# Minibinder mutations against a ribbon-helix-helix protein

The target was a ribbon-helix-helix domain-containing protein from Alphaproteobacteria.

Target sequence: MGSFLEDEIKSTLISRNVTVMGRRTSIRLEPDMWKALKEIASREQCTIHDICTLVKMRKKETTSLTAAIRVFMMLYFRAATTEEGHRRASHGSFSVMAKRARLTEEDAAYFSCIKPMPSNNDVSQILRRGNAMGGMRQVNSLSA

Starting binder: SLSEEDRAYLREFEEAAAALRDFSGDSEILERFRREFLRRFRKNGAKGADSPYEILFQVLQSQ

In silico complex, binder last:
């Protein structure tokens, strides 16, 4: 029964397919990480596929996608651990999060048709000053 | 003298550090992560150690 413990360790990693820019990609994460990823998607009003696509666009080619997703989630929750913290970080809108990522024009265009800018709340968002933005706020553009 | 377990652990650390560099832009947090990881690794090695992601999480909370 030594393999029983190894089986439990293996069963804590769940492999799921996510779609990244139209391509299916398999990633393996612990159940709590999947729950966190779903929580972020729910809060940002997008899908886990949108988040994984954004992360793929921002990571360097040599960085593992799974590692990038894990670190992104840590930085997201590091920026906001309470409901007030989420508001200070300007969480809750994928279009705002994607803008903070400072994508290339081509990559940003991928998202521009999905979530238009909120018109009536622009002043409120500016006044909240998302200075404690999620981890994507400080990611530099990928220049080649 | 590095075991296979040690080498895998170090590779996982380098992956986490690369990801942090890509997304944070904060060289101080990256340096704190590297410093704390190496401190624990030199003391205890890989066996029974927290994963590099658990260490990163703890470093992020201590700011």
């Amino acid at each position: 029964m030594g393999s029983f413990l190894e089986d439990e360790i293996k069963s804590t990693l769940i492999s799921r397919n996510v779609t990244v820019m139209g391509r299916r990609t398999s990633i393996r994460l612990e159940p709590d990480m999947w729950k966190a990823l779903k929580e972020i998607a729910s809060r940002e009003q997008c899908t886990i596929h949108d988040i994984c696509t954004l992360v793929k666009m921002r990571k360097k080619e040599t960085t593992s996608l799974t590692a990038a997703i894990r670190v992104f989630m840590m930085l997201y929750f590091r920026a906001a651990t309470t409901e007030e913290g989420h508001r200070r970080a300007s969480h809750g809108s994928f279009s705002v999060m994607a803008k903070r990522a400072r994508l290339t024009e081509e990559d940003a265009a991928y998202f521009s048709c999905i979530k238009p800018m909120p018109s009536n709340n622009d002043v409120s968002q500016i006044l909240r000053r998302g200075n404690a933005m999620g981890g994507m706020r400080q990611v530099n553009s990928l220049s080649a | 003298s590095l075991s296979e377990e040690d080498r895998a652990y170090l590779r996982e650390f380098e992956e986490a550090a690369a990801a942090l560099r890509d997304f944070s832009g904060d060289s101080e947090i990256l340096e704190r992560f590297r410093r704390e990881f190496l401190r624990r690794f030199r003391k205890n090695g890989a066996k029974g150690a927290d994963s590099p992601y658990e260490i990163l999480f703890q470093v992020l909370q201590s700011q």

All structures were generated by modeling, and their binding effects were predicted rather than measured.

## Round 1: Tyr53→Ser/Leu60→Ile

Carrying Tyr53→Ser/Leu60→Ile, the binder was predicted to attach far less firmly than the starting design, which remained the working design. In binder helix 3, Tyr53 had rested against the target's Ala67, Arg70 and Met74, and Leu60 against Met74, Leu75 and Arg78. The variant could not be placed reliably. Losing the ring or reshaping the leucine may each have spoiled this packing.

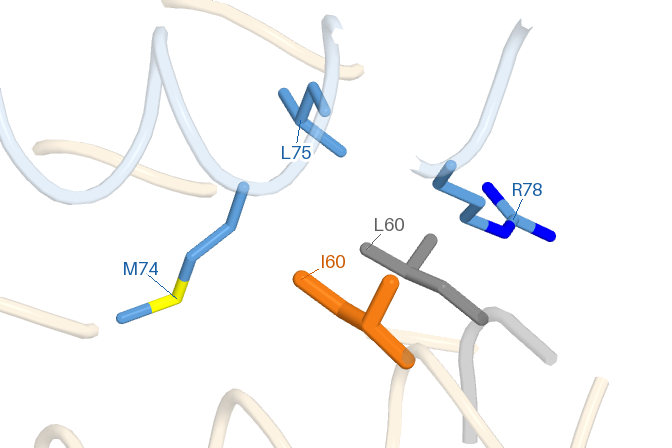
Leu60→Ile beside the target's Met74, Leu75 and Arg78, with the old side chain gray, the new one orange and target residues blue. The close-ups each come from a single predicted structure, whose polar contacts are dashed; the text counts only contacts that most of the models share.

## Round 2: Asp26→Gln/Phe57→Tyr

Modeling Asp26→Gln/Phe57→Tyr suggested severely impaired binding, and the pair was dropped. The binder's loop residue Asp26 had no lasting target contact, and Phe57 in helix 3 only grazed the target's Met74. Such sparse contacts did not explain why the variant lacked a dependable pose.

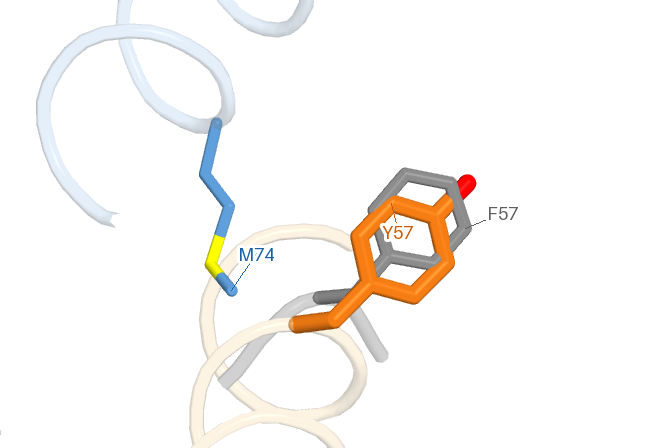
Phe57→Tyr near the target's Met74.

## Round 3: Ala19→Gln

Ala19→Gln gave a much worse predicted binder and was discarded. Ala19, in binder helix 1, had nestled against the target's Ala67 and Val71. No clear binding mode emerged with glutamine, whose long polar side chain probably suited that nonpolar patch poorly.

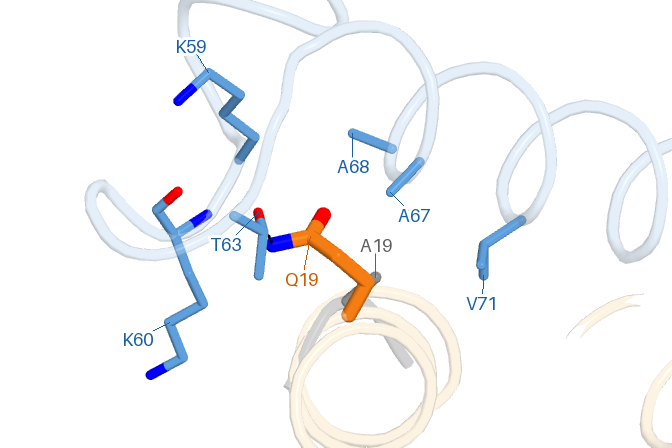
Ala19→Gln among the target's Lys59, Lys60, Thr63, Ala67, Ala68 and Val71.

## Round 4: Phe23→Lys

For Phe23→Lys, the computed effect on binding was strongly unfavorable. Phe23, in binder helix 1, had lain against the target's Val55, Arg58, Lys59 and Ala68. The variant's placement was uncertain, plausibly because a positive charge had replaced a hydrophobic group beside basic target residues. Phenylalanine stayed.

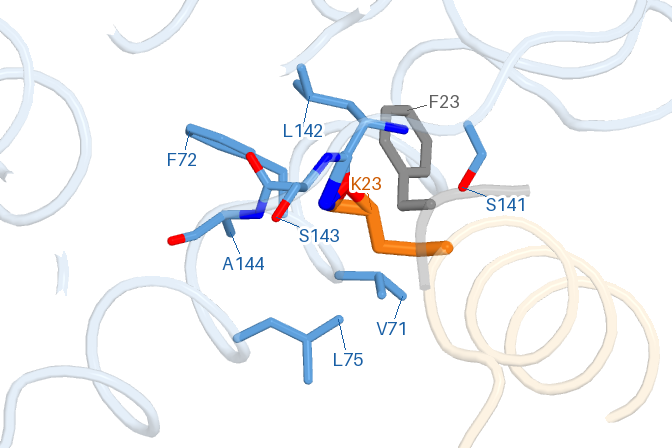
Phe23→Lys with the target's Val71, Phe72, Leu75 and Leu142.

## Round 5: Ala18→Val/Leu56→Phe

With Ala18→Val/Leu56→Phe installed, the binder was predicted to be far inferior, so neither was kept. Ala18 in helix 1 had only brushed the target's Thr63, while Leu56 in helix 3 had fitted against Val71 and Met74. No convincing complex resulted. The ring may have crowded that surface, although the valine could also have contributed.

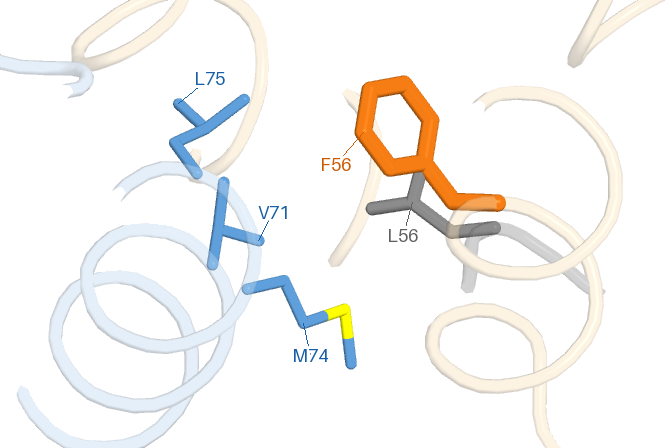
Leu56→Phe, overlaid on the earlier design's pose, with the target's Val71, Met74 and Leu75.

## Round 6: Leu56→Ala

Bearing Leu56→Ala alone, the binder was expected to hold on much more weakly, and the model found no reliable pose. Alanine was probably too short to cover the target's Val71 and Met74 as leucine had. The starting sequence remained the working design.

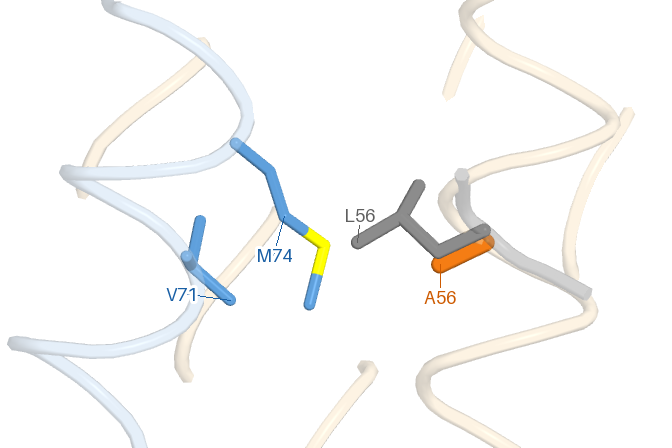
Leu56→Ala opposite the target's Val71 and Met74.

## Round 7: Arg21→Glu

Arg21→Glu appeared in the model to enhance binding, and it entered the working design. Neither side chain at this helix 1 position touched the target consistently, but the binder's neighboring Asp22 gained a salt bridge to the target's Arg58. Reversing the charge may have made this stretch more attractive to the target's basic Arg58, Lys59 and Lys60.

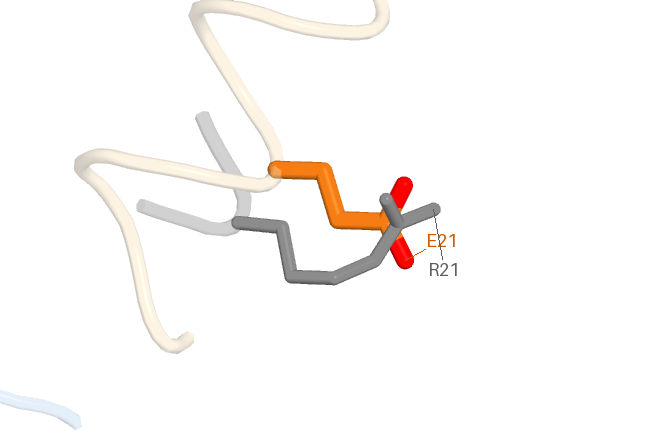
Arg21→Glu, with no target residue close enough to be drawn.

## Round 8: Asp22→Glu/Leu56→Ile

Asp22→Glu/Leu56→Ile made a far poorer predicted binder than the working design and was set aside. Glu22 kept the aspartate's hydrogen bonds to the target's Thr63 and Lys60 backbone, but lost the Arg58 salt bridge and the packing against Lys59. Ile56 still met the target's Met74. New contacts from the binder's Glu15 to the target's Ser64, and from Tyr53 to Val71, did not compensate. The longer acid was the likelier cause, though it was not tested alone.

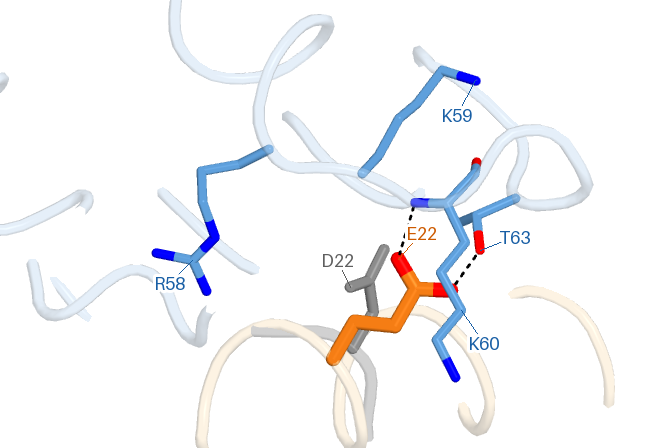
Asp22→Glu beside the target's Arg58, Lys59, Lys60 and Thr63.

## Round 9: Asp26→Glu/Phe57→Ile

The predicted effect of Asp26→Glu/Phe57→Ile was highly unfavorable, and both were rejected. The binder's Asp26 had skimmed the target's Arg78 and Asn140, and Phe57 had skimmed Met74. These light contacts offered no clear reason why the variant could not be positioned with confidence.

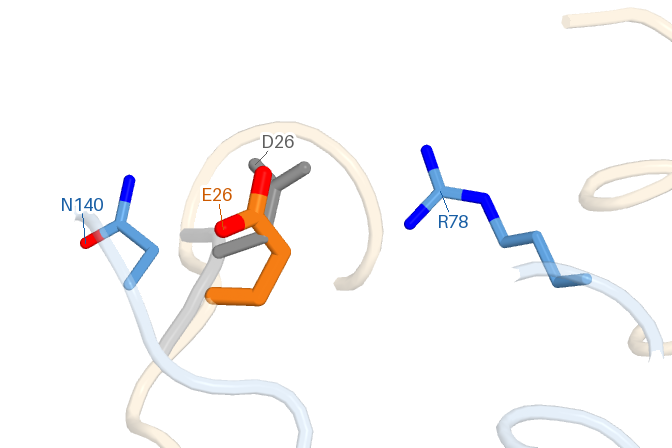
Asp26→Glu, overlaid on the earlier design's pose, near the target's Arg78 and Asn140.

## Round 10: Ala19→Arg/Asp22→Lys

With Ala19→Arg/Asp22→Lys in place, predicted binding fell sharply, leaving the working design unchanged. No trustworthy pose was found. Arginine put a long charged group where alanine had met the target's Ala67 and Val71, and lysine replaced the acid paired with the target's Arg58. Either could have been enough.

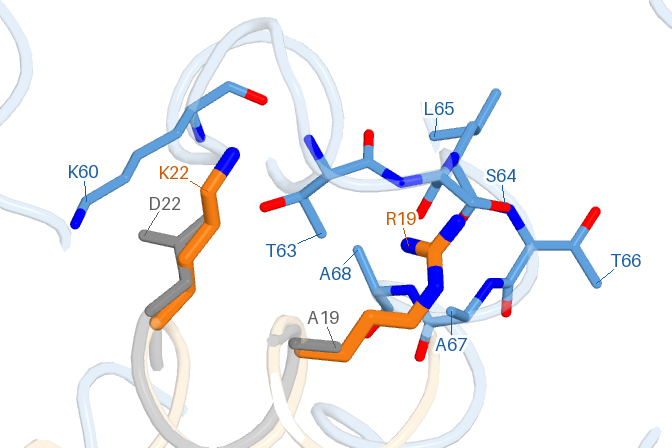
Ala19→Arg/Asp22→Lys, overlaid on the earlier design's pose, with the target's Lys60 and the stretch from Thr63 to Ala68.

## Round 11: Asp22→Gln

Carrying Asp22→Gln, the binder was predicted to grip far less firmly, and its position became uncertain. Glutamine could still form hydrogen bonds, but it was longer and had no charge to pair with the target's Arg58. Together with the glutamate and lysine variants, this suggested that both length and charge mattered. Aspartate was retained.

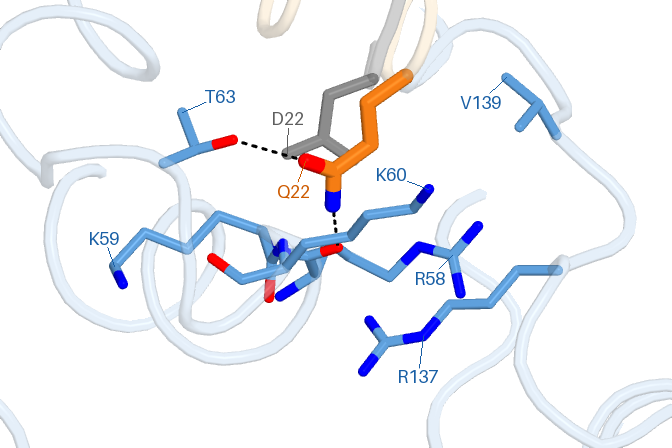
Asp22→Gln with the target's Arg58, Lys59, Lys60, Thr63, Arg137 and Val139.

## Round 12: Ala19→His

When Ala19→His was modeled, it appeared to weaken binding greatly, and it was not adopted. No well-defined complex formed. Like glutamine, the polar ring was probably a poor replacement for alanine against the target's Ala67 and Val71.

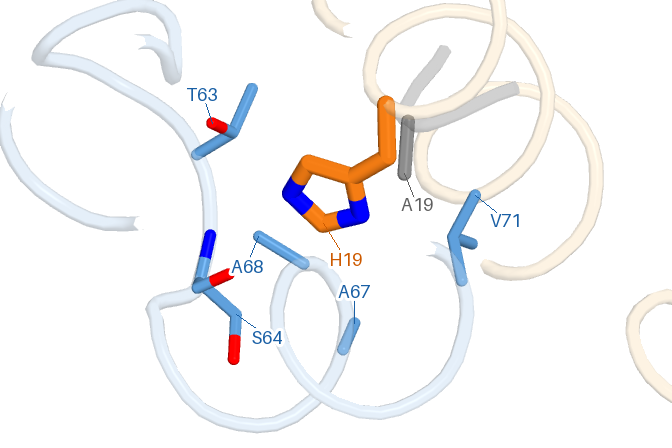
Ala19→His near the target's Thr63, Ser64, Ala67, Ala68 and Val71.

## Round 13: Asp50→Pro/Phe57→Met

Asp50→Pro/Phe57→Met yielded a better predicted binder, which became the working design. The binder's loop position 50 had no regular target contact before or after, and Met57 did not maintain even phenylalanine's faint touch on the target's Met74. Contacts therefore did not explain the gain. Proline may have stiffened the loop before helix 3, but neither mutation could be credited separately.

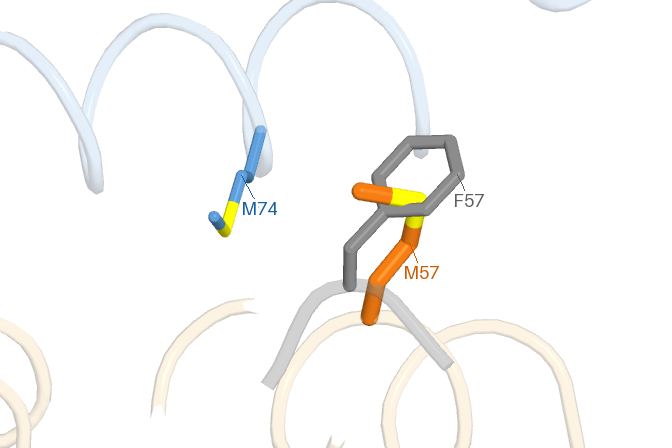
Phe57→Met near the target's Met74.

## Round 14: Ala19→Met/Phe23→Tyr

For Ala19→Met/Phe23→Tyr, the modeled effect was very unfavorable, and the pair was abandoned. The variant had no credible pose. Methionine may have been too long for the space by the target's Ala67 and Val71. Tyrosine added a hydroxyl to a ring that had contacted the target's Val55, Arg58, Lys59, Ala68 and Leu142, possibly burying a polar group.

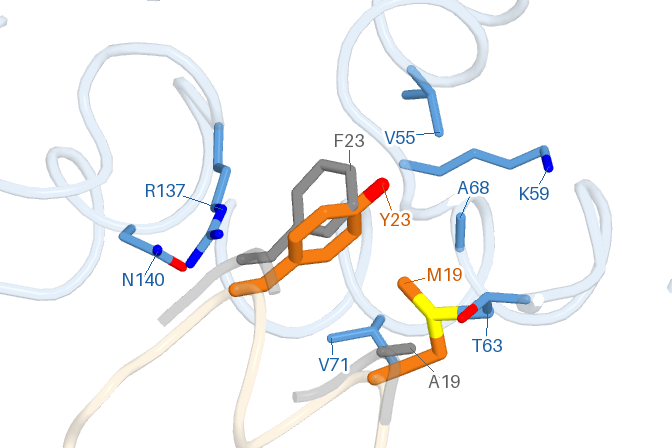
Ala19→Met/Phe23→Tyr with nearby target residues, including Val55, Lys59, Thr63, Ala68 and Val71.

## Round 15: Tyr53→His

With Tyr53→His installed, the binder was expected to be much inferior and could not be docked convincingly. The smaller, more polar ring presumably failed to cover the target's Ala67, Arg70 and Met74, consistent with the earlier serine variant. Tyrosine was kept.

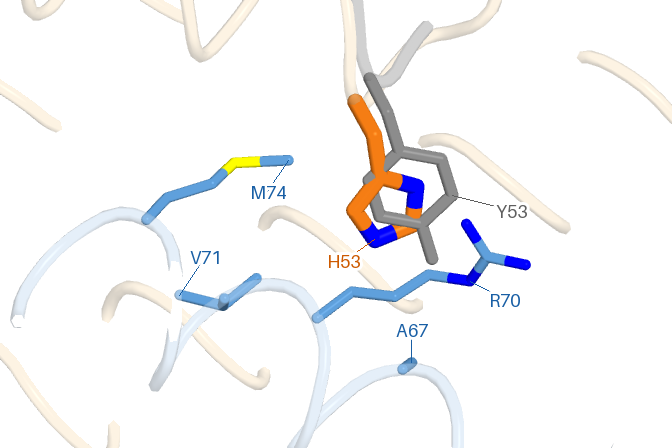
Tyr53→His facing the target's Ala67, Arg70, Val71 and Met74.

## Round 16: Phe23→Trp

Carrying Phe23→Trp, the binder was predicted to attach less firmly, so the mutation was left out. Tryptophan kept contact with the target's Val55, Arg58 and Ala68 and gave up Lys59 and Leu142. It also reached Val71, Phe72 and Leu75 and hydrogen-bonded to the Ala68 backbone. The wider reach did not help, perhaps because the bulky ring strained the fit.

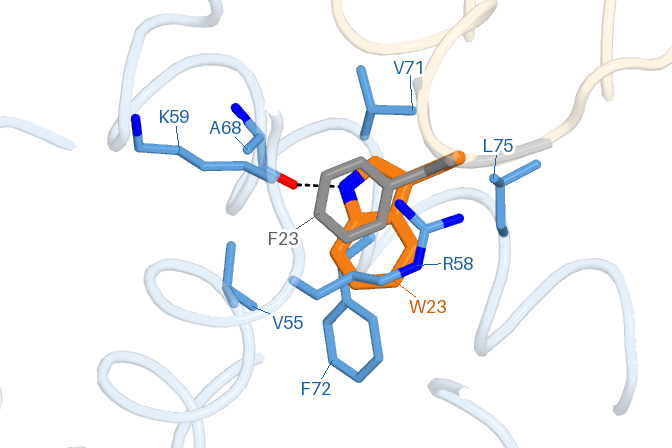
Phe23→Trp among the target's Val55, Arg58, Lys59, Ala68, Val71, Phe72 and Leu75.

## Round 17: Ala19→Ile

In the model, Ala19→Ile left binding about the same, and the working design kept alanine. Isoleucine added the target's Thr63 and Ala68 to the Ala67 and Val71 contacts, and the binder's Glu15 engaged Thr63, Ser64 and Ala67. However, the binder's Leu20 lost the target's Val71, and Asp22 lost its Lys59 contact and Lys60 backbone hydrogen bond. A compact hydrophobic residue thus seemed tolerable, with gains and losses roughly cancelling.

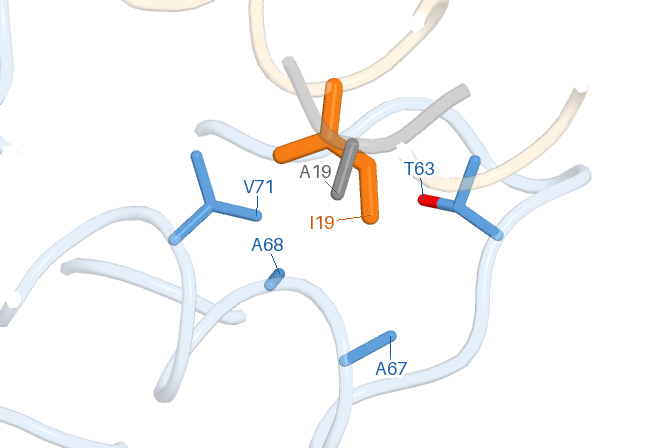
Ala19→Ile against the target's Thr63, Ala67, Ala68 and Val71.

## Round 18: Phe23→Leu

Phe23→Leu produced a better predicted binder and was carried forward. Leucine kept the target's Ala68, left Val55, Arg58, Lys59 and Leu142, and settled against Val71 and Phe72. Tryptophan had reached those residues too, so the advantage probably lay in meeting them with a smaller, wholly nonpolar side chain.

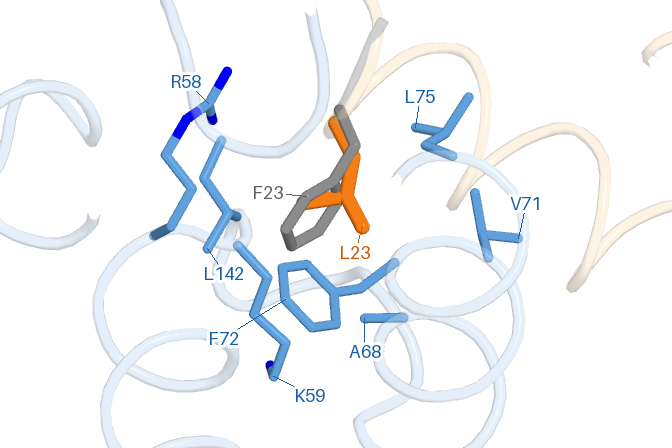
Phe23→Leu with the target's Arg58, Lys59, Ala68, Val71, Phe72, Leu75 and Leu142.

## The final design

The best design combined Arg21→Glu/Phe23→Leu/Asp50→Pro/Phe57→Met. It was predicted to bind far better than the start, with a confidently modeled interface in which the binder's Met57 now rested on the target's Met74.

Final binder: SLSEEDRAYLREFEEAAAALEDLSGDSEILERFRREFLRRFRKNGAKGAPSPYEILMQVLQSQ

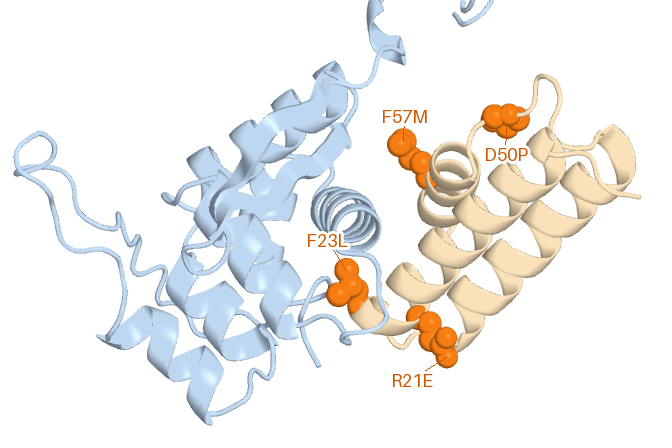
The whole final complex, with the target pale blue, the binder pale orange and side chains that differ from the start as orange spheres.

## What the target wanted

The predictions favored close hydrophobic packing along the target's helix from Ala67 to Arg78. From binder helix 1, Ala19, Leu20 and Leu23 covered the target's Ala67, Ala68, Val71 and Phe72. Position 19 suited alanine or isoleucine, but not polar or long side chains. Position 23 did best with leucine, and less well with aromatic rings or lysine.

From binder helix 3, Tyr53, Leu56, Met57 and Leu60 surrounded the target's Met74, with Leu60 extending to Leu75 and Arg78. The models favored keeping tyrosine at 53 and leucine at 56 and avoiding smaller replacements. Evidence for positions 50, 57 and 60 came only from paired mutations.

Beside this patch, the predictions favored a short acid at binder position 22, pairing with the target's Arg58 and hydrogen-bonding to Thr63 and the Lys60 backbone, with glutamate preferred over arginine at 21. Variants that lengthened, neutralized or reversed the acid at 22 were all predicted to bind far worse.